# Editing a minibinder against a MarR family regulator

The target is a MarR family winged helix-turn-helix transcriptional regulator from unclassified Sorangiineae, possibly a single domain of it.

Target sequence: MSKDVKHPRKDLVAAVAASWKERFPEWDVSGLTLSMRLGHIAREQLARYEEMMERYGLGPSGFPALAIVASAGEGGLTPSQLMDQMNCPSGTVTHRLNLMERAGLIRREVDASDRRSLRIHITAFGLERLHACADEYFTLVREPFAKLTRAEREMLDSLLRKAGGGLLASDGRSRKG

Starting minibinder: MTKTERRIERLEKKVEKNYKKVEKKVKKLQKMIKNGADPDDILELSIIVRFSIDQLIEFQQQLGEAEFQLELEEAAQ

A model of the two together, with the target as the first chain:
Amino acid sequence: MSKDVKHPRKDLVAAVAASWKERFPEWDVSGLTLSMRLGHIAREQLARYEEMMERYGLGPSGFPALAIVASAGEGGLTPSQLMDQMNCPSGTVTHRLNLMERAGLIRREVDASDRRSLRIHITAFGLERLHACADEYFTLVREPFAKLTRAEREMLDSLLRKAGGGLLASDGRSRKG
Amino acid sequence: MTKTERRIERLEKKVEKNYKKVEKKVKKLQKMIKNGADPDDILELSIIVRFSIDQLIEFQQQLGEAEFQLELEEAAQ
Repeated sequence: MSKDVKHPRKDLVAAVAASWKERFPEWDVSGLTLSMRLGHIAREQLARYEEMMERYGLGPSGFPALAIVASAGEGGLTPSQLMDQMNCPSGTVTHRLNLMERAGLIRREVDASDRRSLRIHITAFGLERLHACADEYFTLVREPFAKLTRAEREMLDSLLRKAGGGLLASDGRSRKG
Repeated sequence: MTKTERRIERLEKKVEKNYKKVEKKVKKLQKMIKNGADPDDILELSIIVRFSIDQLIEFQQQLGEAEFQLELEEAAQ
């Protein structure tokens, strides 16, 4: 009689790796284990981030969009400037702006020097929400690594840099011709 | 040029352009930290840098996808 509800769940990644090692002992399967664990952490982080964005009423791109608006200062910025910094289509920017304005996070004002232009400004409420969201976000990114010591986190970062090779590393996929 | 080859060229330029933009923001952030800028200004730029790096990685992934698609098209000839 199994007490499945009271037993801790097995580490399925470890079980897969052990079975693979037994069948193919000459192959180095540590890459499989690492790939599975990195994938699990990344998916968990994305899911928690999306839940947090929903609680703040920001959506997936709202957090960086609001930071850009805040960073522009009292002068604000135009929708075209936001579009450029976001590297996204005008329809996406317009939709995001409408949502943020409806939520009271930003306001749009006619430019005093050019009445055909609008400038986007963060509101006091938007700034408070941005900073609260940022504080929670930086707590969130620490959670997967909370059980590691500082030295372990530094070593992990070093090893990931070595494995990753940099953001723009080329590994022989250059076009022939 | 094929449609895929034109997409690759556009993505290569986009990756290079955005790498330079992110590098400039990182240098600004480093200066602000060194000079003791307002912590809220540092926080805001840190958020912008963080997501700019994600976007750069996404463009690099799109470039890799387009390069792989070209390999498939050339193999099918």

All structures and changes in binding described here are computed predictions, unconfirmed by experiment.

## Round 1: Asp40Tyr

Asp40Tyr is predicted to be harmless. On the binder's second helix, tyrosine keeps the aspartate's contact with target His131 and adds a hydrogen bond to target Asp135. Binder Phe51 meanwhile trades target Tyr49 and Phe63 for Met86. With no net gain, the starting design remains the incumbent, the best so far.

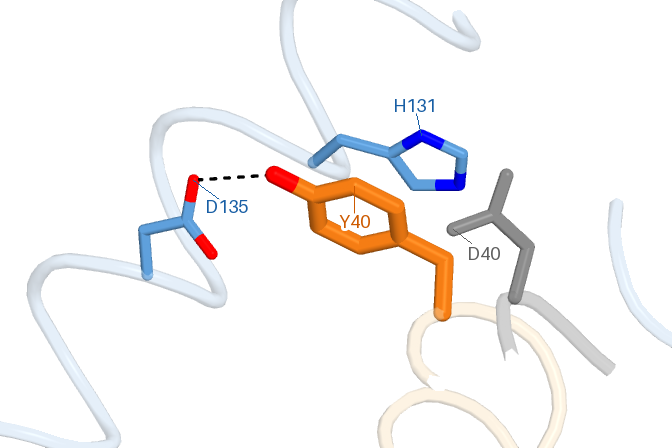
Asp40Tyr beside target His131 and Asp135, with the old side chain gray, the new one orange and target residues blue. The close-ups each come from a single predicted structure, whose polar contacts are dashed; the description keeps to bonds found in a majority of the models.

## Round 2: Val15Ala + Phe51Ser

Val15Ala + Phe51Ser is predicted to be harmful, and no reliable bound arrangement emerges. Val15, on the first helix, has no stable target contact, whereas Phe51 rests against target Tyr49, Phe63 and Pro64. Losing that ring is the likelier cause, although the valine could support the binder's fold. Both edits are dropped.

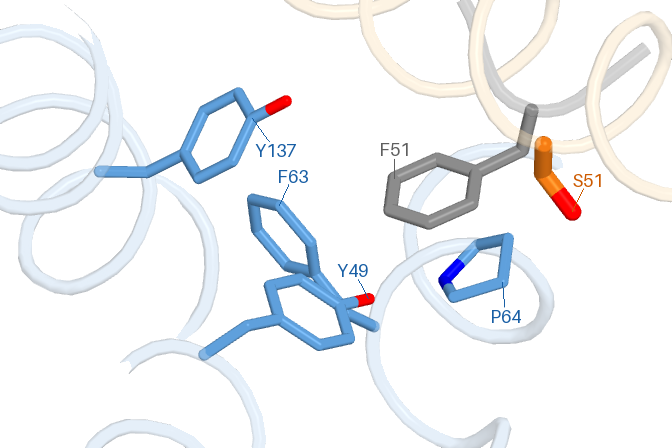
Phe51Ser with target Tyr49, Phe63, Pro64 and Tyr137.

## Round 3: Lys21Arg + Leu43Lys

Together, Lys21Arg + Leu43Lys are predicted to be helpful. Arginine preserves the salt bridge to target Asp84, and also lies against that residue and hydrogen-bonds to its backbone. Lysine gives up leucine's contact with target Ala134, but stays against Phe138 and forms a salt bridge with Asp135. Binder Lys17 now pairs with Asp84 too.

Both edits plausibly suit these acidic sites, though their contributions cannot be separated. This design becomes the incumbent.

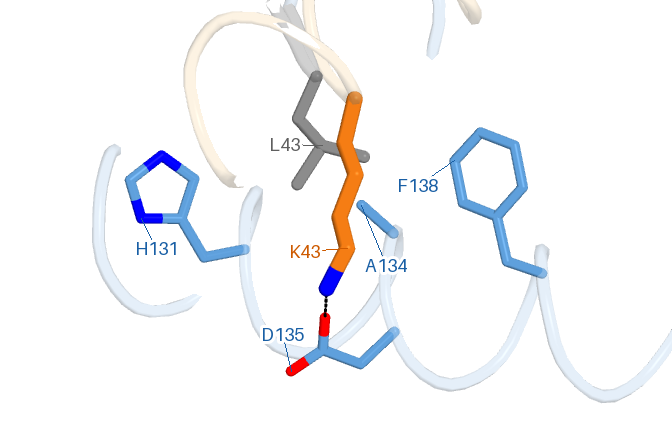
Leu43Lys among target His131, Ala134, Asp135 and Phe138.

## Round 4: Glu44Phe + Ser46Asn + Ile48Lys

This combination is predicted to be harmful. Phe44 reaches target Leu127 but loses glutamate's hydrogen bond to His131, while Asn46 touches target Phe138 as serine does. Lys48 adds a hydrogen bond to target Ser71, yet places a charged side chain against nonpolar Ala67 and Ile68. Burying that charge may be costly, but no edit is isolated and none is kept.

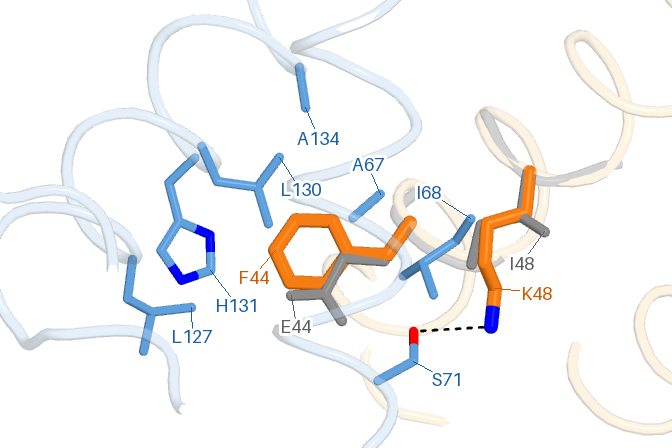
Glu44Phe and Ile48Lys near target Ala67, Ile68, Ser71, Leu127, Leu130 and His131.

## Round 5: Glu44Ile

On its own, Glu44Ile is predicted to be helpful. Glutamate touches target Leu130 and hydrogen-bonds to His131; isoleucine leaves the histidine and sits between Leu130 and Ala67. Nearby, binder Ile47 exchanges target Ala67 for Tyr137. A compact hydrophobic side chain apparently suits this patch well enough to outweigh the lost hydrogen bond. Ile44 joins the incumbent.

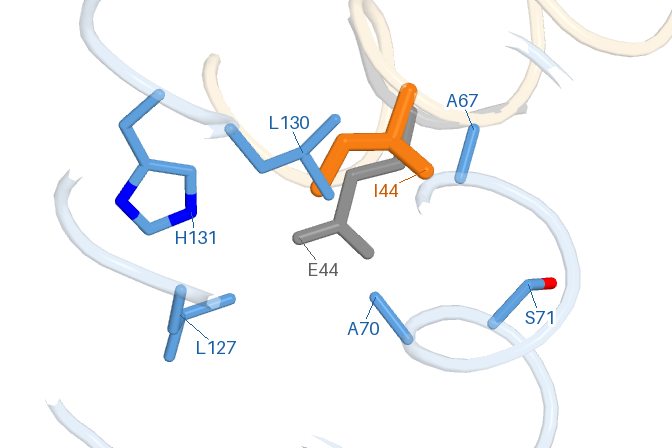
Glu44Ile with target Ala67, Leu130, His131 and their neighbors.

## Round 6: Ile44Arg

Ile44Arg is predicted to be harmful. Arginine retains the contacts with target Ala67 and Leu130, extends to Ala70 and Ser71, and restores a hydrogen bond to His131. Touching more of the target is evidently not enough, perhaps because a long, charged side chain must give up water and flexibility to fit here. Isoleucine stays.

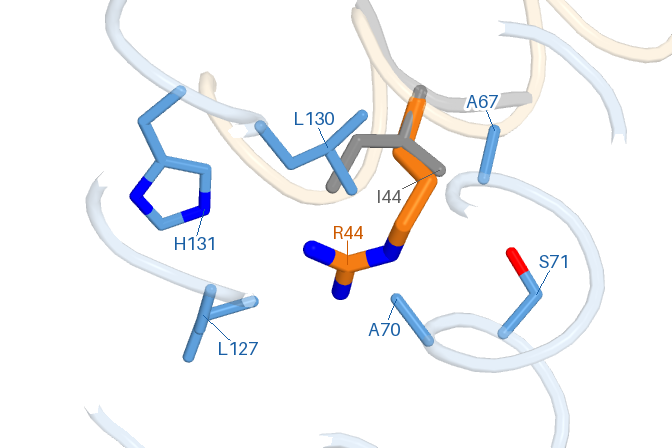
Ile44Arg with target Ala67, Ala70, Ser71, Leu130 and His131.

## Round 7: Arg21Lys + Phe51Tyr

The pair Arg21Lys + Phe51Tyr is predicted to be harmful. Lysine keeps the salt bridge to target Asp84 but lacks arginine's packing and backbone hydrogen bond. Tyr51 still rests on target Pro64 and Met86 and gains a hydrogen bond to the Met86 backbone, while the binder shifts on the target. The reduced contact with Asp84 or the shift could be responsible. Neither edit is retained.

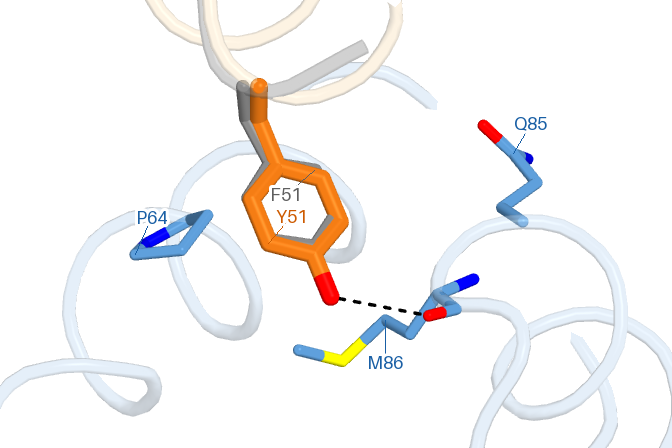
Phe51Tyr beside target Pro64, Gln85 and Met86.

## Round 8: Glu12Leu

Glu12Leu is predicted to be harmless. This first-helix glutamate only grazes target Ser174, and leucine finds no lasting partner, so the position seems peripheral. A hydrogen bond appears between binder Lys25 and target Gln85 without improving the result, and the incumbent stands.

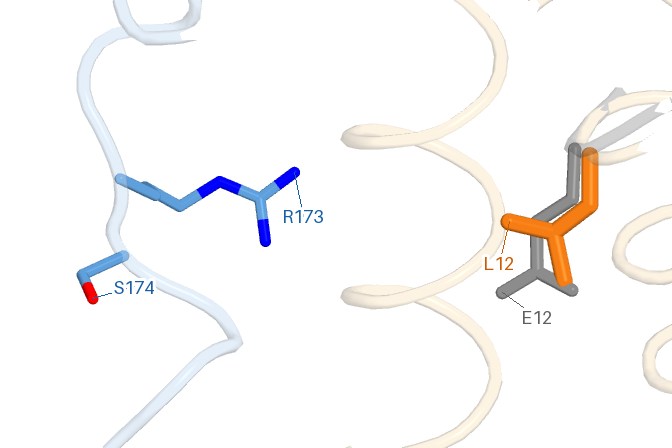
Glu12Leu near target Arg173 and Ser174.

## Round 9: Asp40Tyr + Ser52Gln + Ile53Ala

As a set, these edits are predicted to be helpful. Tyr40 replaces an aspartate lying close to the like-charged target Asp135, hydrogen-bonding to it while staying against His131. Gln52 spans a gap that serine does not, bonding to both the side chain and backbone of target Gln85, which binder Lys25 also engages. Ala53 settles against target Leu168, which isoleucine only brushes.

Asp40Tyr alone made no difference in round 1, but that binder lacked Lys43 and Ile44, so its share here is uncertain. All three edits enter the incumbent.

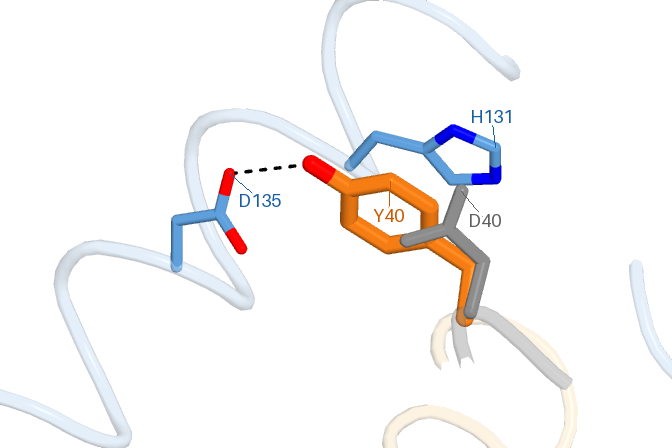
Asp40Tyr with target His131 and Asp135.

## Round 10: Tyr40Ser + Gln52Glu

Tyr40Ser + Gln52Glu is predicted to be harmful. Serine still touches target His131 but no longer reaches Asp135. Glu52 loses the hydrogen bonds to target Gln85, and binder Lys25 lets go of it too. Glutamate matches glutamine in size but cannot donate hydrogen bonds from its charged side chain, which may explain that loss. Either edit could carry the cost, and both are discarded.

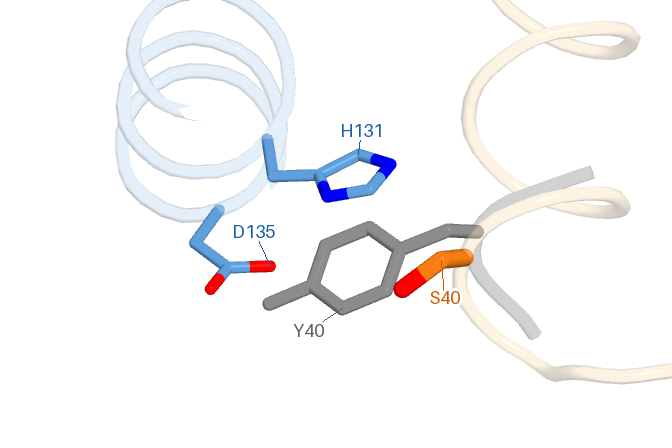
Tyr40Ser with target His131 and Asp135.

## Round 11: Phe51Tyr + Gln55Thr

Here the prediction is that the edits are harmless. Thr55 stays against target Asn87 but loses glutamine's hydrogen bonds to it and to the Met86 backbone. Tyr51 bonds to that backbone instead, possibly compensating, although binder Lys25 and Gln52 also lose bonds to target Gln85. Tyrosine thus appears tolerable at position 51 in some settings. The incumbent is unchanged.

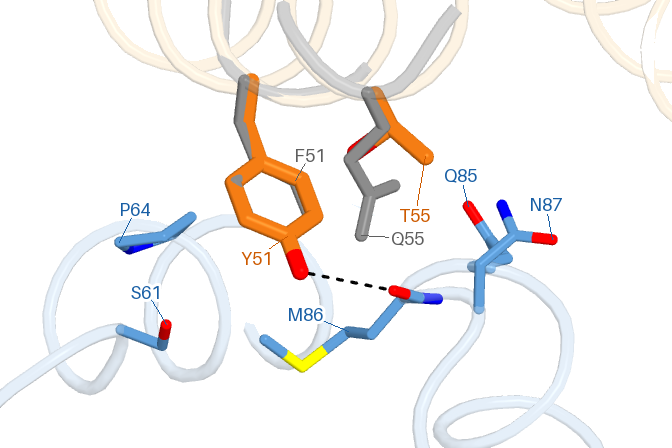
Phe51Tyr and Gln55Thr near target Pro64, Gln85, Met86 and Asn87.

## Round 12: Lys17Gly + Ile48Asp + Phe51Tyr

These edits are predicted to be harmful in combination. Gly17 removes a salt bridge to target Asp84 and may loosen the first helix. Asp48 hydrogen-bonds to target Ser71 but leaves Ala67 and brings a charge against Ile68. Tyr51 again bonds to the target Met86 backbone, while binder Gln55 loses its own bond there. Round 11 makes the glycine and aspartate the likelier culprits. None is carried forward.

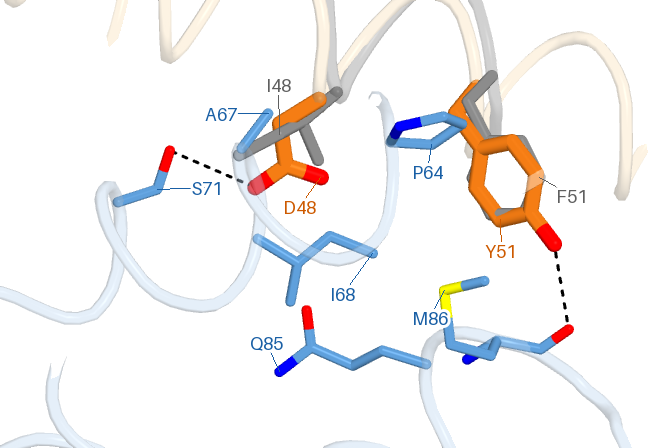
Ile48Asp and Phe51Tyr with target Pro64, Ala67, Ile68, Ser71 and Met86.

## Round 13: Gln60Tyr

Swapping Gln60 for tyrosine is predicted to be harmless. Glutamine only skims target Leu167 and Leu168, and tyrosine is just as loosely placed beside Leu167, Ala169 and Ser170. This loop seems to offer the ring no pocket, and Gln60 remains.

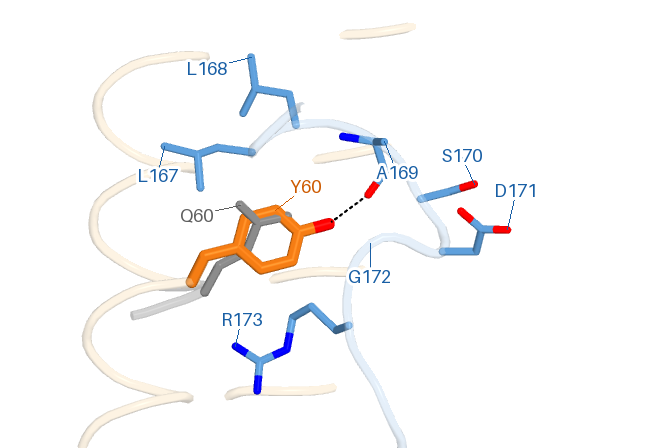
Gln60Tyr alongside target Leu167 through Arg173.

## Round 14: Glu67Arg

Glu67Arg is predicted to be harmless. Glutamate has no regular partner on the target, whereas arginine forms a salt bridge with Asp171. An exposed charge pair near the end of the target chain may be worth little, since water competes for both partners. The edit is not adopted.

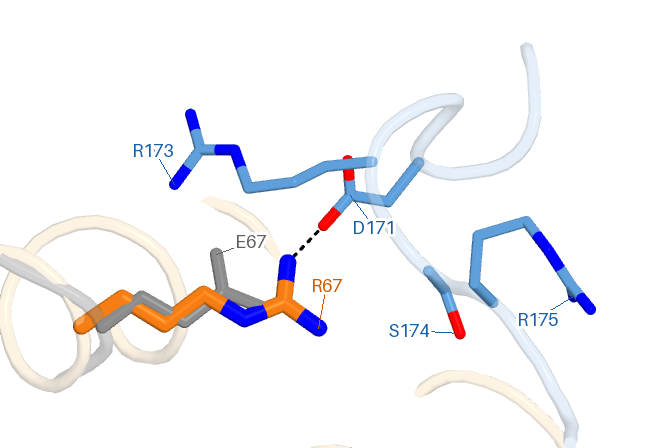
Glu67Arg near target Asp171, Arg173, Ser174 and Arg175.

## Round 15: Ile48Met

Though chemically conservative, Ile48Met is predicted to be harmful. Methionine keeps the contacts with target Ala67 and Ile68 and adds Pro64. Around it, however, binder Ile44 loses target Ala67, Phe51 loses Met86, and Lys25 loses its bond to Gln85. This suggests that isoleucine's compact, branched shape matters as well as its hydrophobicity. The incumbent keeps Ile48.

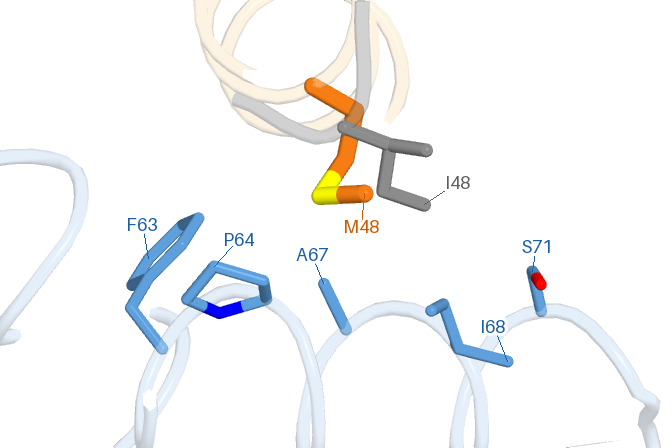
Ile48Met among target Phe63, Pro64, Ala67, Ile68 and Ser71.

## Round 16: Asn18Gln

Lengthening Asn18 to glutamine is predicted to be harmless. Either amide hydrogen-bonds from the first helix to target Asn87, so the extra reach seems to add nothing. Asparagine stays.

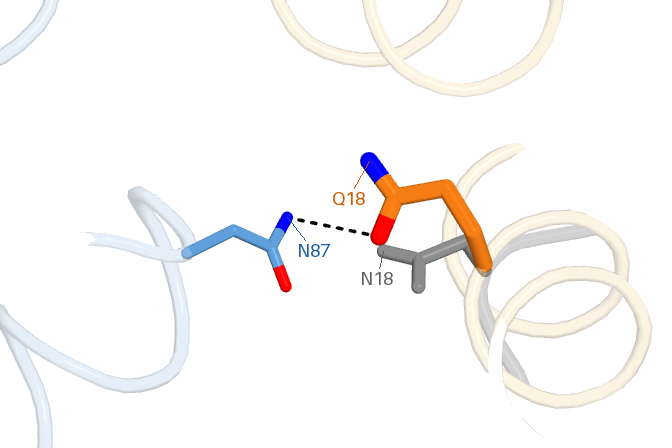
Asn18Gln beside target Asn87.

## Round 17: Glu12Lys + Lys43Gln + Phe59Gln

Glu12Lys + Lys43Gln + Phe59Gln is predicted to be harmful. Position 12 has no stable target contact before or after. Gln43 touches target Ala134 and Phe138 but forfeits the salt bridge to Asp135. Gln59 hardly reaches target Asn87, against which phenylalanine lies, and hydrogen bonds from binder Asn18 to Asn87 and Gln52 to Gln85 disappear. The changes at 43 and 59 are the more plausible causes, and the set is rejected.

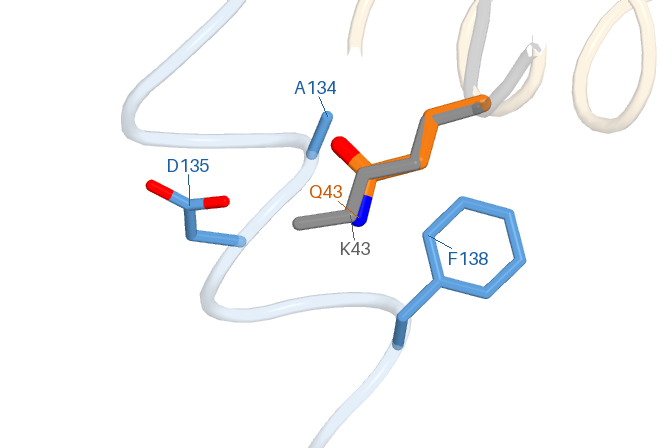
Lys43Gln with target Ala134, Asp135 and Phe138.

## The resulting design

The best design overall is the incumbent from round 9, carrying Lys21Arg + Asp40Tyr + Leu43Lys + Glu44Ile + Ser52Gln + Ile53Ala. It is predicted to bind far better than the starting design, with a confidently modelled interface.

Final sequence: MTKTERRIERLEKKVEKNYKRVEKKVKKLQKMIKNGADPYDIKILSIIVRFQADQLIEFQQQLGEAEFQLELEEAAQ

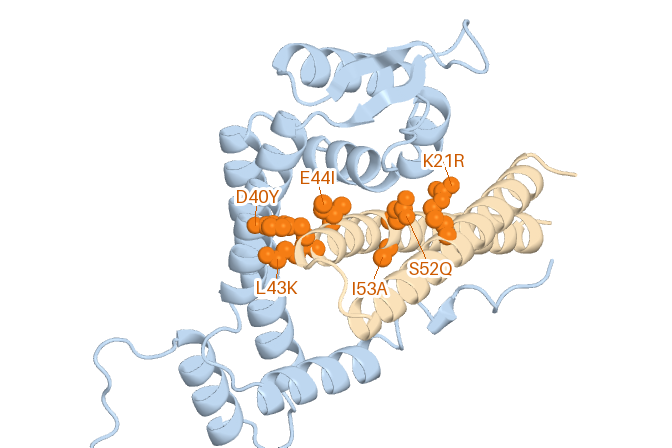
The whole final complex, with the target pale blue, the binder pale orange and side chains that differ from the start as orange spheres.

## What this target wants from a binder

The predictions favor a hydrophobic center on the binder's second helix. Ile44 meets target Ala67 and Leu130, Ile48 meets Ala67 and Ile68, and an aromatic ring at 51 covers Pro64 and Met86. Single edits make the case for isoleucine clearest at 44 and 48. Binder Ile47, against target Phe63, Ala134, Tyr137 and Phe138, and Arg50, bonded to Tyr137, also contribute contacts but are never varied.

Around that center, the models favor positive charges and hydrogen-bond donors, though the evidence comes mostly from combined edits. Binder Lys17 and Arg21 pair with target Asp84, while Lys43 and Tyr40 engage Asp135. Gln52 reaches target Gln85, and amides at 18 and 55 bond to Asn87, although threonine at 55 is tolerated alongside Tyr51. Phe59 lies against target Asn87, and a small Ala53 fits beside Leu168.

The predictions discourage charged side chains at 44 and 48, methionine at 48, and edit sets that remove the ring at 51 or the salt bridges to target Asp84 and Asp135. Edits at peripheral binder positions 12, 60 and 67 bring no predicted gain, even when one adds a salt bridge.